User: The target is a bacterial IPExxxVDY family protein, or possibly one domain of it.

Target sequence: MQWLDEDFADACDFELLGLSSHLPPHRLAWELNQHLEWRLEFFKVLEIQQRKGHSEHTVYRYEDASSHGSQTWYVIENKAPNGMVARFKGGAEMDYLVQAMDETGAAVEAIGRIRPMRGINYILQLDPLESGAIEHLALMDIIPEAED

Starting binder: MKVGNYTVDVEVNKNGQYLVEVSTPDGAYSSFYPEGVSIKSNLGFSVFPKETAIEALEKALEKDLDDDLREALEVALEEVKEKKPQ

Computed backbone of the complex, before any changes:
């Protein structure tokens, strides 16, 4: 589904963290689940057309249900051999992105729980509007239909 | 456990999620999912509920695989079926 009529500011109804780690995606998701008591599961491979061909980025998803609504989390492999999902001004290049849908403050609160984890080099909050990847991040919950 | 150059590691956590990793000495990672699998020589694996892990492994085994990788995935499938959450 193409997004046609909304400006990008309205599409950024989420919080974004950058995370540096040498862990591969499945191990990072496993460690986050153990430490935070999350239930991240493989969600999709995000494919992005780059100048040098497609880049493929593993995405994990966790939906935390509550009596007042749900908080959905994505953990996104940012770097791939052929490119990145998001690049930030100032040259910050994150190994992973952590996306918390809705602007609840949950992502900022999670920083303190994630930062001391083994295998995490550092974690910081990012501005989604500076990512250069808003179209991908705004549509994260969509899985494209398979084509023959 | 080793099968040829592959190392198979299956873990289950208290929440019933399974980690399945099939790797070579050069590194480890992969992504499997039920609809399709791109399998590389440096395989790691996703985190799934038991039934999803079984489905992903069964779909991967439908591919044309070298003998050692096929055996490694069969070992992983049997370990997923046998391991129980604590």
């Amino acid at each position: 589904m193409q997004w046609l009529d909304e400006d990008f500011a309205d599409a950024c109804d989420f919080e974004l963290l950058g995370l540096s780690s040498h862990l591969p995606p499945h191990r990072l998701a496993w460690e986050l689940n153990q430490h935070l008591e999350w239930r991240l599961e493989f969600f999709k491979v995000l494919e992005i057309q780059q100048r040098k061909g497609h880049s493929e980025h593993t995405v994990y998803r966790y939906e935390d249900a509550s009596s007042h609504g749900s908080q959905t989390w994505y953990v996104i492999e940012n770097k791939a051999p052929n490119g990145m999902v998001a690049r930030f001004k100032g040259g910050a290049e994150m190994d992973y992105l952590v996306q918390a849908m809705d602007e609840t403050g949950a992502a900022v609160e999670a920083i303190g729980r994630i930062r001391p984890m083994r295998g995490i080099n550092y974690i910081l909050q990012l501005d989604p509007l500076e990512s250069g990847a808003i179209e991908h991040l705004a549509l994260m919950d969509i899985i494209p239909e398979a084509e023959d | 456990m080793k099968v040829g150059n592959y190392t198979v590691d299956v873990e289950v956590n208290k929440n019933g999620q399974y980690l399945v990793e099939v790797s070579t000495p050069d590194g480890a990672y992969s992504s499997f999912y039920p609809e399709g699998v791109s399998i590389k020589s440096n395989l790691g694996f996703s985190v799934f509920p038991k039934e999803t892990a079984i489905e992903a492994l069964e779909k991967a085994l439908e591919k044309d695989l070298d003998d050692d990788l096929r055996e490694a995935l069969e070992v992983a499938l049997e370990e997923v079926k046998e391991k129980k959450p604590q």

All structures and binding outcomes here are computed, not measured in experiments.

The first step is D9E/L19W/F48I. Binder Asp9 forms a salt bridge with target Arg27, Leu19 rests on target His26, Arg27 and Trp30, and Phe48 grazes target Phe42. How would these mutations change engagement?

Advisor: They greatly weaken predicted engagement, and no reliable bound structure emerges. Tryptophan may be too bulky against that target helix, but its effect cannot be separated from the others.

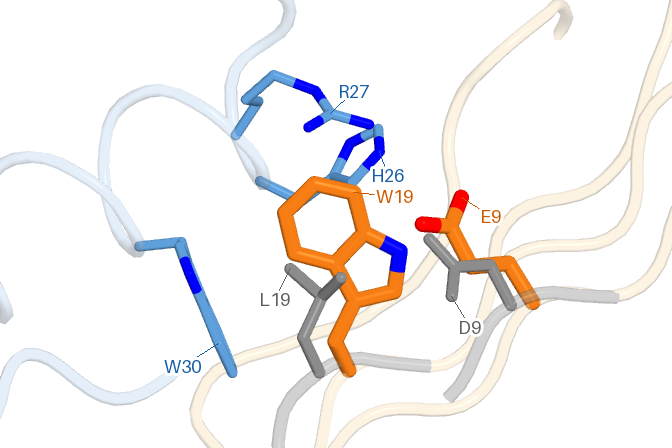
L19W and D9E near target His26, Arg27 and Trp30, with old side chains gray, new ones orange and target residues blue. Each close-up shows one of several predicted models, with close polar atoms joined by dashes; the text counts only contacts that most of the models share.

User: I'm deciding whether to order N15P/E21Y/S46H. Binder Asn15 contacts target Arg39, Glu21 hydrogen-bonds to target His26 and pairs with Arg27, and Ser46 lies against target Phe42 and Tyr60. Better or worse than the parent sequence?

Advisor: Far worse, by prediction, with no trustworthy placement. Proline restricts the backbone, tyrosine removes a complementary charge and histidine adds bulk; any could contribute.

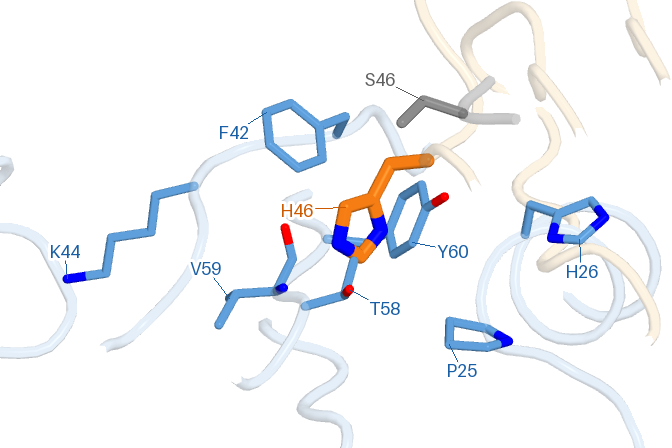
S46H overlaid on the parent's pose, near target His26, Phe42 and Tyr60.

User: What is your verdict on N13I/Y33M/P49R? Binder Asn13 touches target Trp30 and hydrogen-bonds to Gln34, while Tyr33 meets target Phe42 and Pro49 meets target Glu41.

Advisor: A predicted hindrance. The binding mode becomes uncertain, so the cause is unclear, though isoleucine cannot supply asparagine's side-chain hydrogen bond.

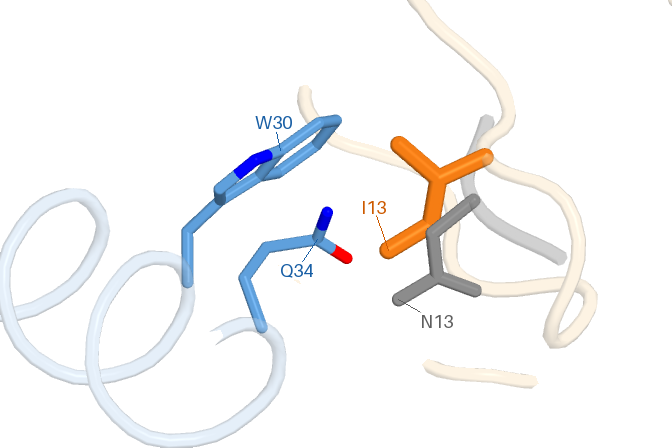
N13I beside target Trp30 and Gln34.

User: Weaker or stronger with L19T alone, replacing the leucine on target His26, Arg27 and Trp30?

Advisor: Neither, in the prediction, so the parent sequence stays. Thr19 keeps only Trp30, and the binder shifts: its Gln17 gains contact with target Trp30 and its Ser46 bonds to the backbone of target His26, while contacts with target Arg39 are lost. These changes may cancel out.

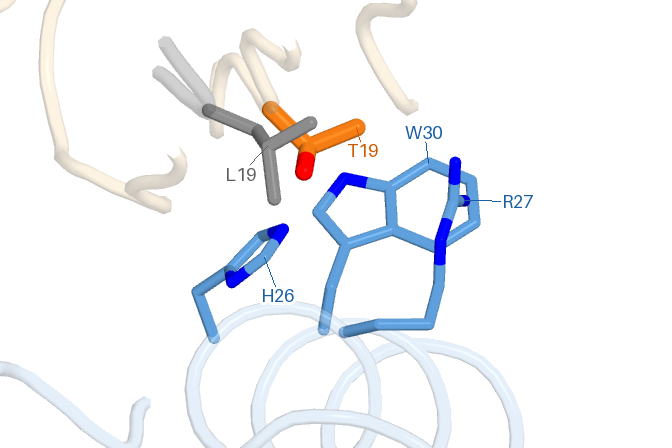
L19T with target His26, Arg27 and Trp30.

User: How would Y18V/L19H/S46L change engagement? Binder Tyr18 brushes target Trp30, Leu19 sits on the same helix, and Ser46 touches target Phe42 and Tyr60.

Advisor: Predicted engagement falls sharply, leaving no dependable complex to inspect. A polar ring at binder position 19 or a larger group at 46 might fit poorly.

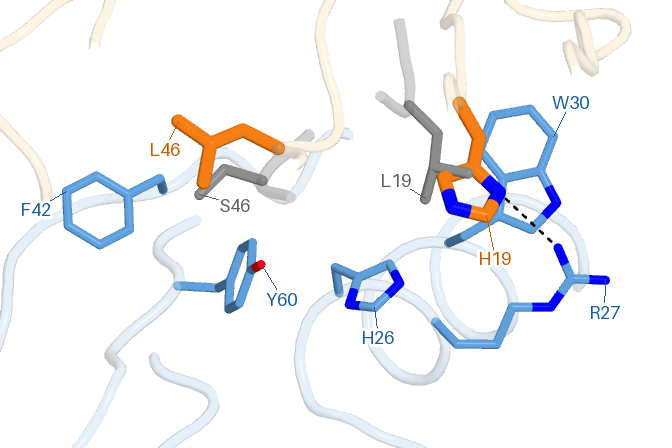
L19H and S46L near target His26, Trp30, Phe42 and Tyr60.

User: Would D9E/N13Y/L19V be a better or worse order? Binder Asp9 pairs with target Arg27, Asn13 contacts target Trp30 and Gln34, and Leu19 spans target His26, Arg27 and Trp30.

Advisor: Worse; predicted binding drops. Glu9 preserves the salt bridge, but Tyr13 and Val19 touch only Trp30. Packing on target Arg39 moves from binder Asn15 and Gln17 to Phe48, and binder Ser46 gains backbone hydrogen bonds. These gains apparently fail to offset the thinner contact with the helix.

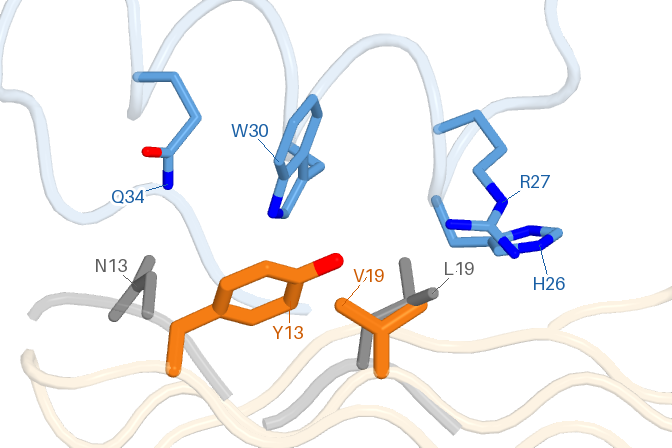
L19V and N13Y with target His26, Arg27, Trp30 and Gln34.

User: Is V12L/E21Y/S31N a help, a hindrance or neither? Binder Val12 skims target Trp30, Glu21 holds target His26 and Arg27, and Ser31 hydrogen-bonds to target Thr58.

Advisor: A large predicted hindrance, without a credible bound arrangement. E21Y appears in a poor variant again, suggesting that the glutamate matters, though it is not changed alone.

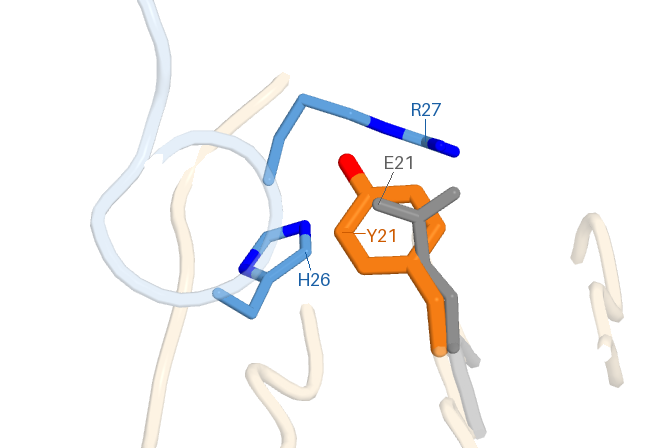
E21Y beside target His26 and Arg27.

User: Weaker or stronger with E11D/S46R/F48V? Binder Glu11 pairs with target Arg27 and leans on Trp30, Ser46 meets target Phe42 and Tyr60, and Phe48 lightly touches that same Phe42.

Advisor: Weaker, as modelled, and the placement is unreliable. Aspartate may have too little reach, or arginine may crowd the space serine occupies.

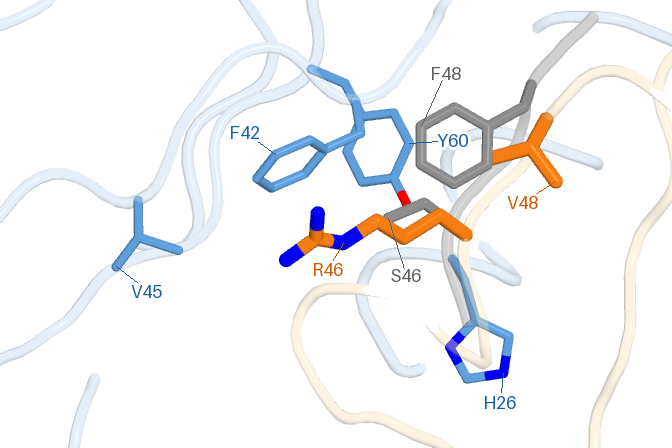
S46R and F48V near target His26, Phe42, Val45 and Tyr60.

User: How would A28T change engagement? Binder Ala28 is in a loop with no consistent target contact.

Advisor: Predicted engagement is essentially unchanged. Threonine makes no lasting contact either, which probably explains it, and the mutation is not kept.

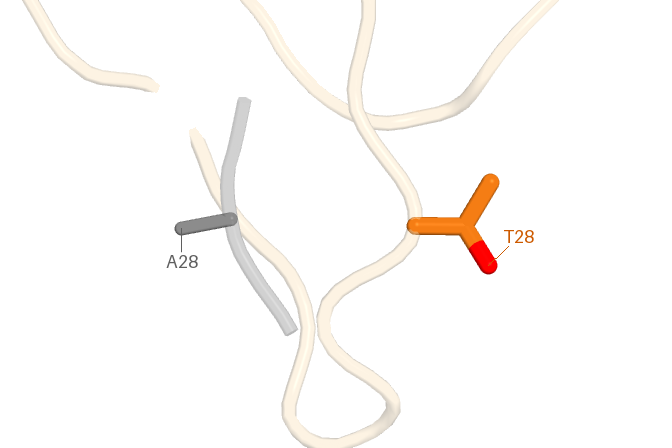
A28T with the old binder overlaid on the new pose and no target residue close enough to draw.

User: Suppose I order S31N alone, replacing the serine that bonds to target Thr58. Better or worse?

Advisor: Better; predicted binding improves, and this becomes the parent sequence. Asn31 hydrogen-bonds to the backbone of target Glu56, although binder Asn15 stops packing against target Arg39. The longer amide plausibly reaches further along this target strand. The result also suggests that S31N was not the problem in V12L/E21Y/S31N.

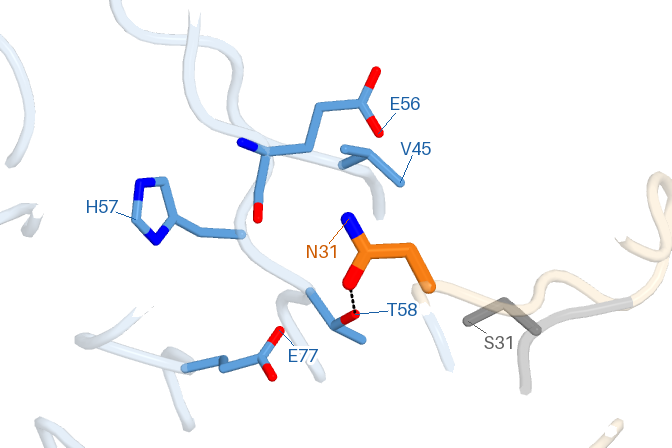
S31N near target Glu56, Thr58 and Glu77, with the old binder overlaid on the new pose.

User: What is the verdict on L19K/E35D/G44F? Binder Leu19 now rests on target Arg27 and Trp30, Glu35 grazes target Phe42, and Gly44 grazes target His26.

Advisor: Neither help nor hindrance is predicted, so the parent sequence stands. Lys19 lies against target His26 and Trp30 but brings positive charge near Arg27. Asp35 and Phe44 make no regular contact. Binder Asp9 and Glu11 lose their salt bridges to target Arg27, while binder Tyr29 gains a hydrogen bond to it, perhaps compensating.

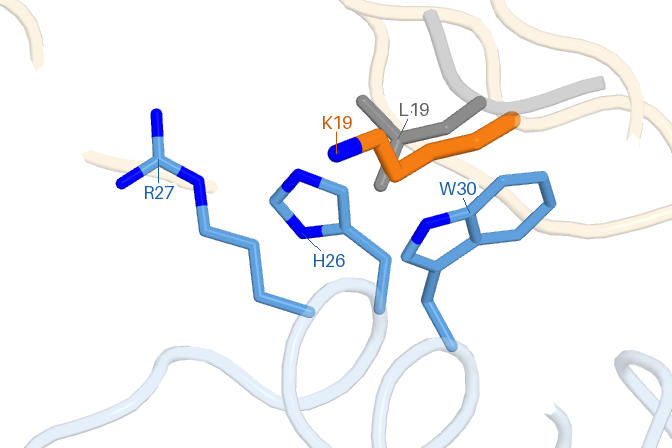
L19K with target His26, Arg27 and Trp30.

User: Weaker or stronger with N15W/Y29F/Y33K? Binder Asn15 now only brushes target Arg39, Tyr29 covers target Pro24 and His26, and Tyr33 touches target Phe42 and Val45.

Advisor: Stronger, by prediction, and all three are carried forward. Trp15 spreads over target Asn33, Gln34, Glu37 and Arg39, Phe29 keeps the tyrosine's contacts, and Lys33 forms a salt bridge with target Glu56. Binder Ser46 also settles against target His26 and Trp30. Broader packing and complementary charge are both plausible causes.

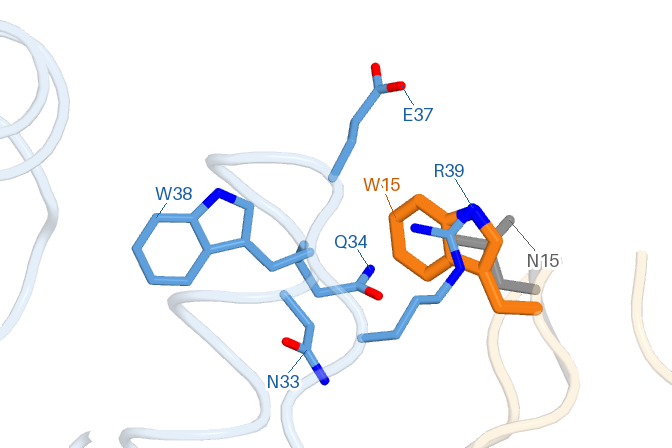
N15W among target Asn33, Gln34, Glu37 and Arg39.

User: How would V12A/G36D/V47G change engagement? Binder Val12 skims target Trp30, while Gly36 and Val47 have no persistent contact in this parent.

Advisor: They greatly strengthen predicted engagement, giving a new parent sequence. Ala12 still skims Trp30, Asp36 makes no stable contact, and Gly47 lightly touches target Trp30, Leu40, Glu41 and Phe42. Binder Glu11 gains a hydrogen bond to target Trp30 and Asn31 packs against target Val45 and Glu56, while some helix contacts elsewhere disappear. Removing valine's side chain may let the binder's strand sit closer, but no mutation is isolated.

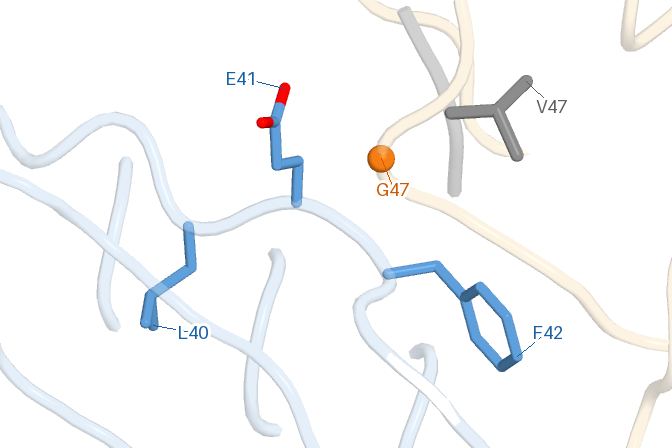
V47G beside target Leu40, Glu41 and Phe42.

User: Is Q17N/E21Y/F45D better or worse to order? Binder Gln17 lies on target Trp30 and hydrogen-bonds to Asn33 and the Leu40 backbone. Glu21 holds target His26 and Arg27, and Phe45 brushes that histidine.

Advisor: Much worse, in the prediction, with no convincing pose. Asparagine may be too short to bridge glutamine's partners, but the glutamate is also lost, and aspartate could destabilize the binder's strand.

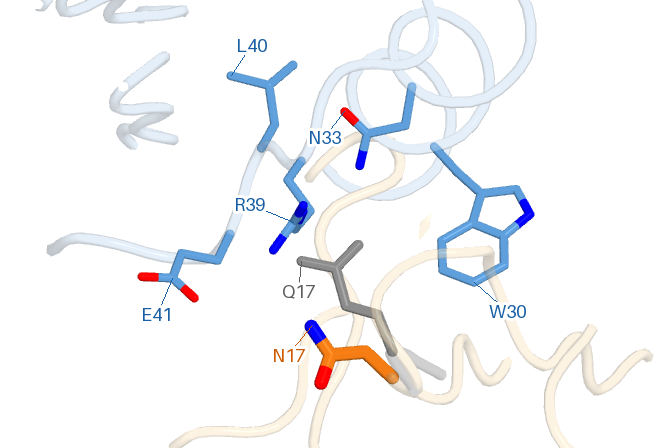
Q17N overlaid on the parent's pose, near target Trp30, Asn33 and Leu40.

User: Help, hindrance or neither for E11Q/K14S/F48K? Binder Glu11 engages target Arg27 and Trp30, Lys14 pairs with target Glu37, and Phe48 rests on target Phe42.

Advisor: A major predicted hindrance. Gln11 retains only packing on Trp30, while Ser14 and Lys48 lose their hold. Binder Gln17 and Asn31 also lose hydrogen bonds. Giving up charge pairing and aromatic packing together probably outweighs the small gains elsewhere.

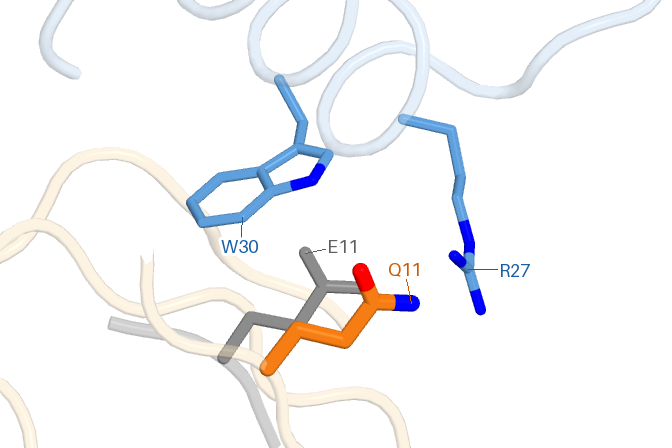
E11Q with target Arg27 and Trp30.

User: Weaker or stronger with G44S? Binder Gly44 makes only glancing contact with target His26.

Advisor: Far weaker, as computed. Ser44 packs against His26 and binder Lys33 reaches target Phe42, but binder Gln17 loses target Trp30 and the Leu40 backbone, and binder Asn31 loses its bond to target Glu77. Serine may nudge the binder out of position. Size alone is an incomplete explanation, since phenylalanine was tolerated here alongside other mutations in an earlier parent.

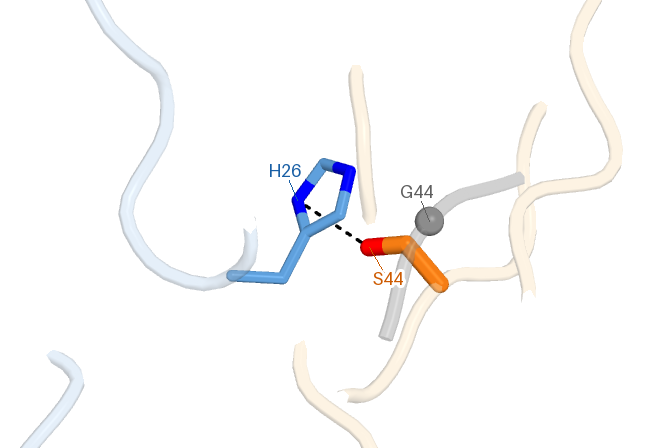
G44S beside target His26.

User: How would L19I/K33P/S46I change engagement? Binder Leu19 touches target Arg27 and Trp30. Lys33 lies on target Val45 and pairs with Glu47 and Glu56, and Ser46 hydrogen-bonds to target Tyr60 and the His26 backbone.

Advisor: They weaken predicted engagement. Ile19 adds target His26, and Ile46 packs against target His26, Ala29 and Trp30, but the serine's hydrogen bonds vanish and Pro33 loses contact. Binder Glu11 also leaves target Trp30. Extra hydrophobic packing seemingly cannot replace the polar interactions.

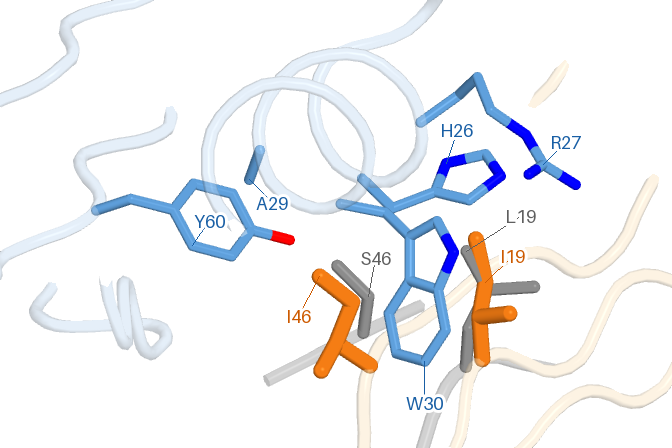
S46I and L19I near target His26, Ala29, Trp30 and Tyr60.

User: What about ordering L19S/E21A/S46H? Binder Leu19 rests on target Arg27 and Trp30, Glu21 holds target His26 and Arg27, and Ser46 links target His26 and Tyr60. Better or worse?

Advisor: Predicted binding drops steeply, and no placement can be trusted. All three residues face the start of the same target helix, so changing them together probably undermines that patch.

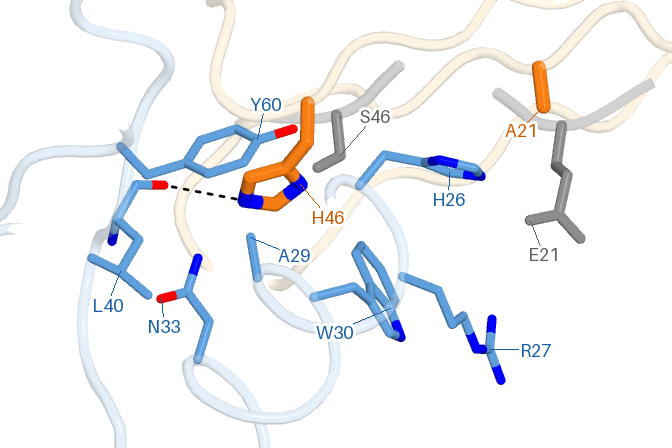
S46H and E21A near target His26, Arg27, Trp30 and Tyr60.

User: And your verdict on W15Y/F29Y/F45L? Binder Trp15 covers target Glu37 and Arg39, Phe29 covers target Pro24 and His26, and Phe45 just reaches that histidine.

Advisor: A severe predicted hindrance. Tyr15 keeps only Arg39, while Tyr29 and Leu45 make much the same contacts as before. Binder Gln17, Leu19 and Ser46 each lose interactions. The smaller ring at 15 may matter, though the contacts only partly explain such a large drop.

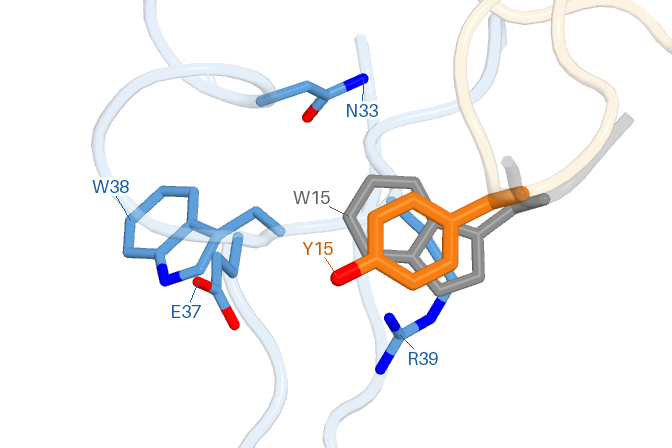
W15Y near target Asn33, Glu37 and Arg39.

User: Which design comes out best, and what does this target want?

Advisor: The best carries V12A/N15W/Y29F/S31N/Y33K/G36D/V47G. Its predicted binding is far better than the starting binder's, with a confidently modelled interface.

Final binder: MKVGNYTVDVEANKWGQYLVEVSTPDGAFSNFKPEDVSIKSNLGFSGFPKETAIEALEKALEKDLDDDLREALEVALEEVKEKKPQ

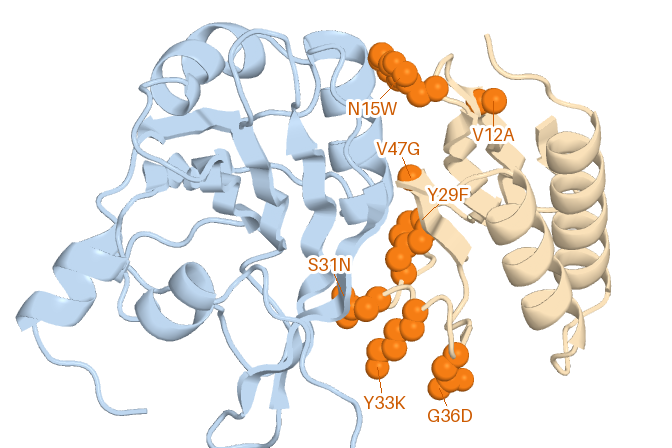
The final complex, with the target pale blue, the binder pale orange and side chains differing from the start as orange spheres.

The predictions favor a binder sheet lying against target His26, Arg27 and Trp30, with acids at binder positions 9, 11 and 21 facing the arginine. Binder Leu19 supplies packing, though threonine is tolerated. Binder Gln17 bridges target Asn33 and the Leu40 backbone, and small, polar Ser46 links target His26 and Tyr60.

Around this core, they favor aromatics: binder Trp15 on target Glu37 and Arg39, Phe29 on target Pro24 and His26, and Phe48 on target Phe42. Binder Lys14 complements target Glu37, Lys33 complements target Glu47 and Glu56, and Asn31 hydrogen-bonds to target Thr58 and Glu77. The best design has glycine at binder positions 44 and 47.

They disfavor serine at binder position 44, larger residues at 46 and loss of Glu21. Only S31N's benefit and G44S's cost are shown in isolation; the other preferences are inferred from contacts and combined mutations.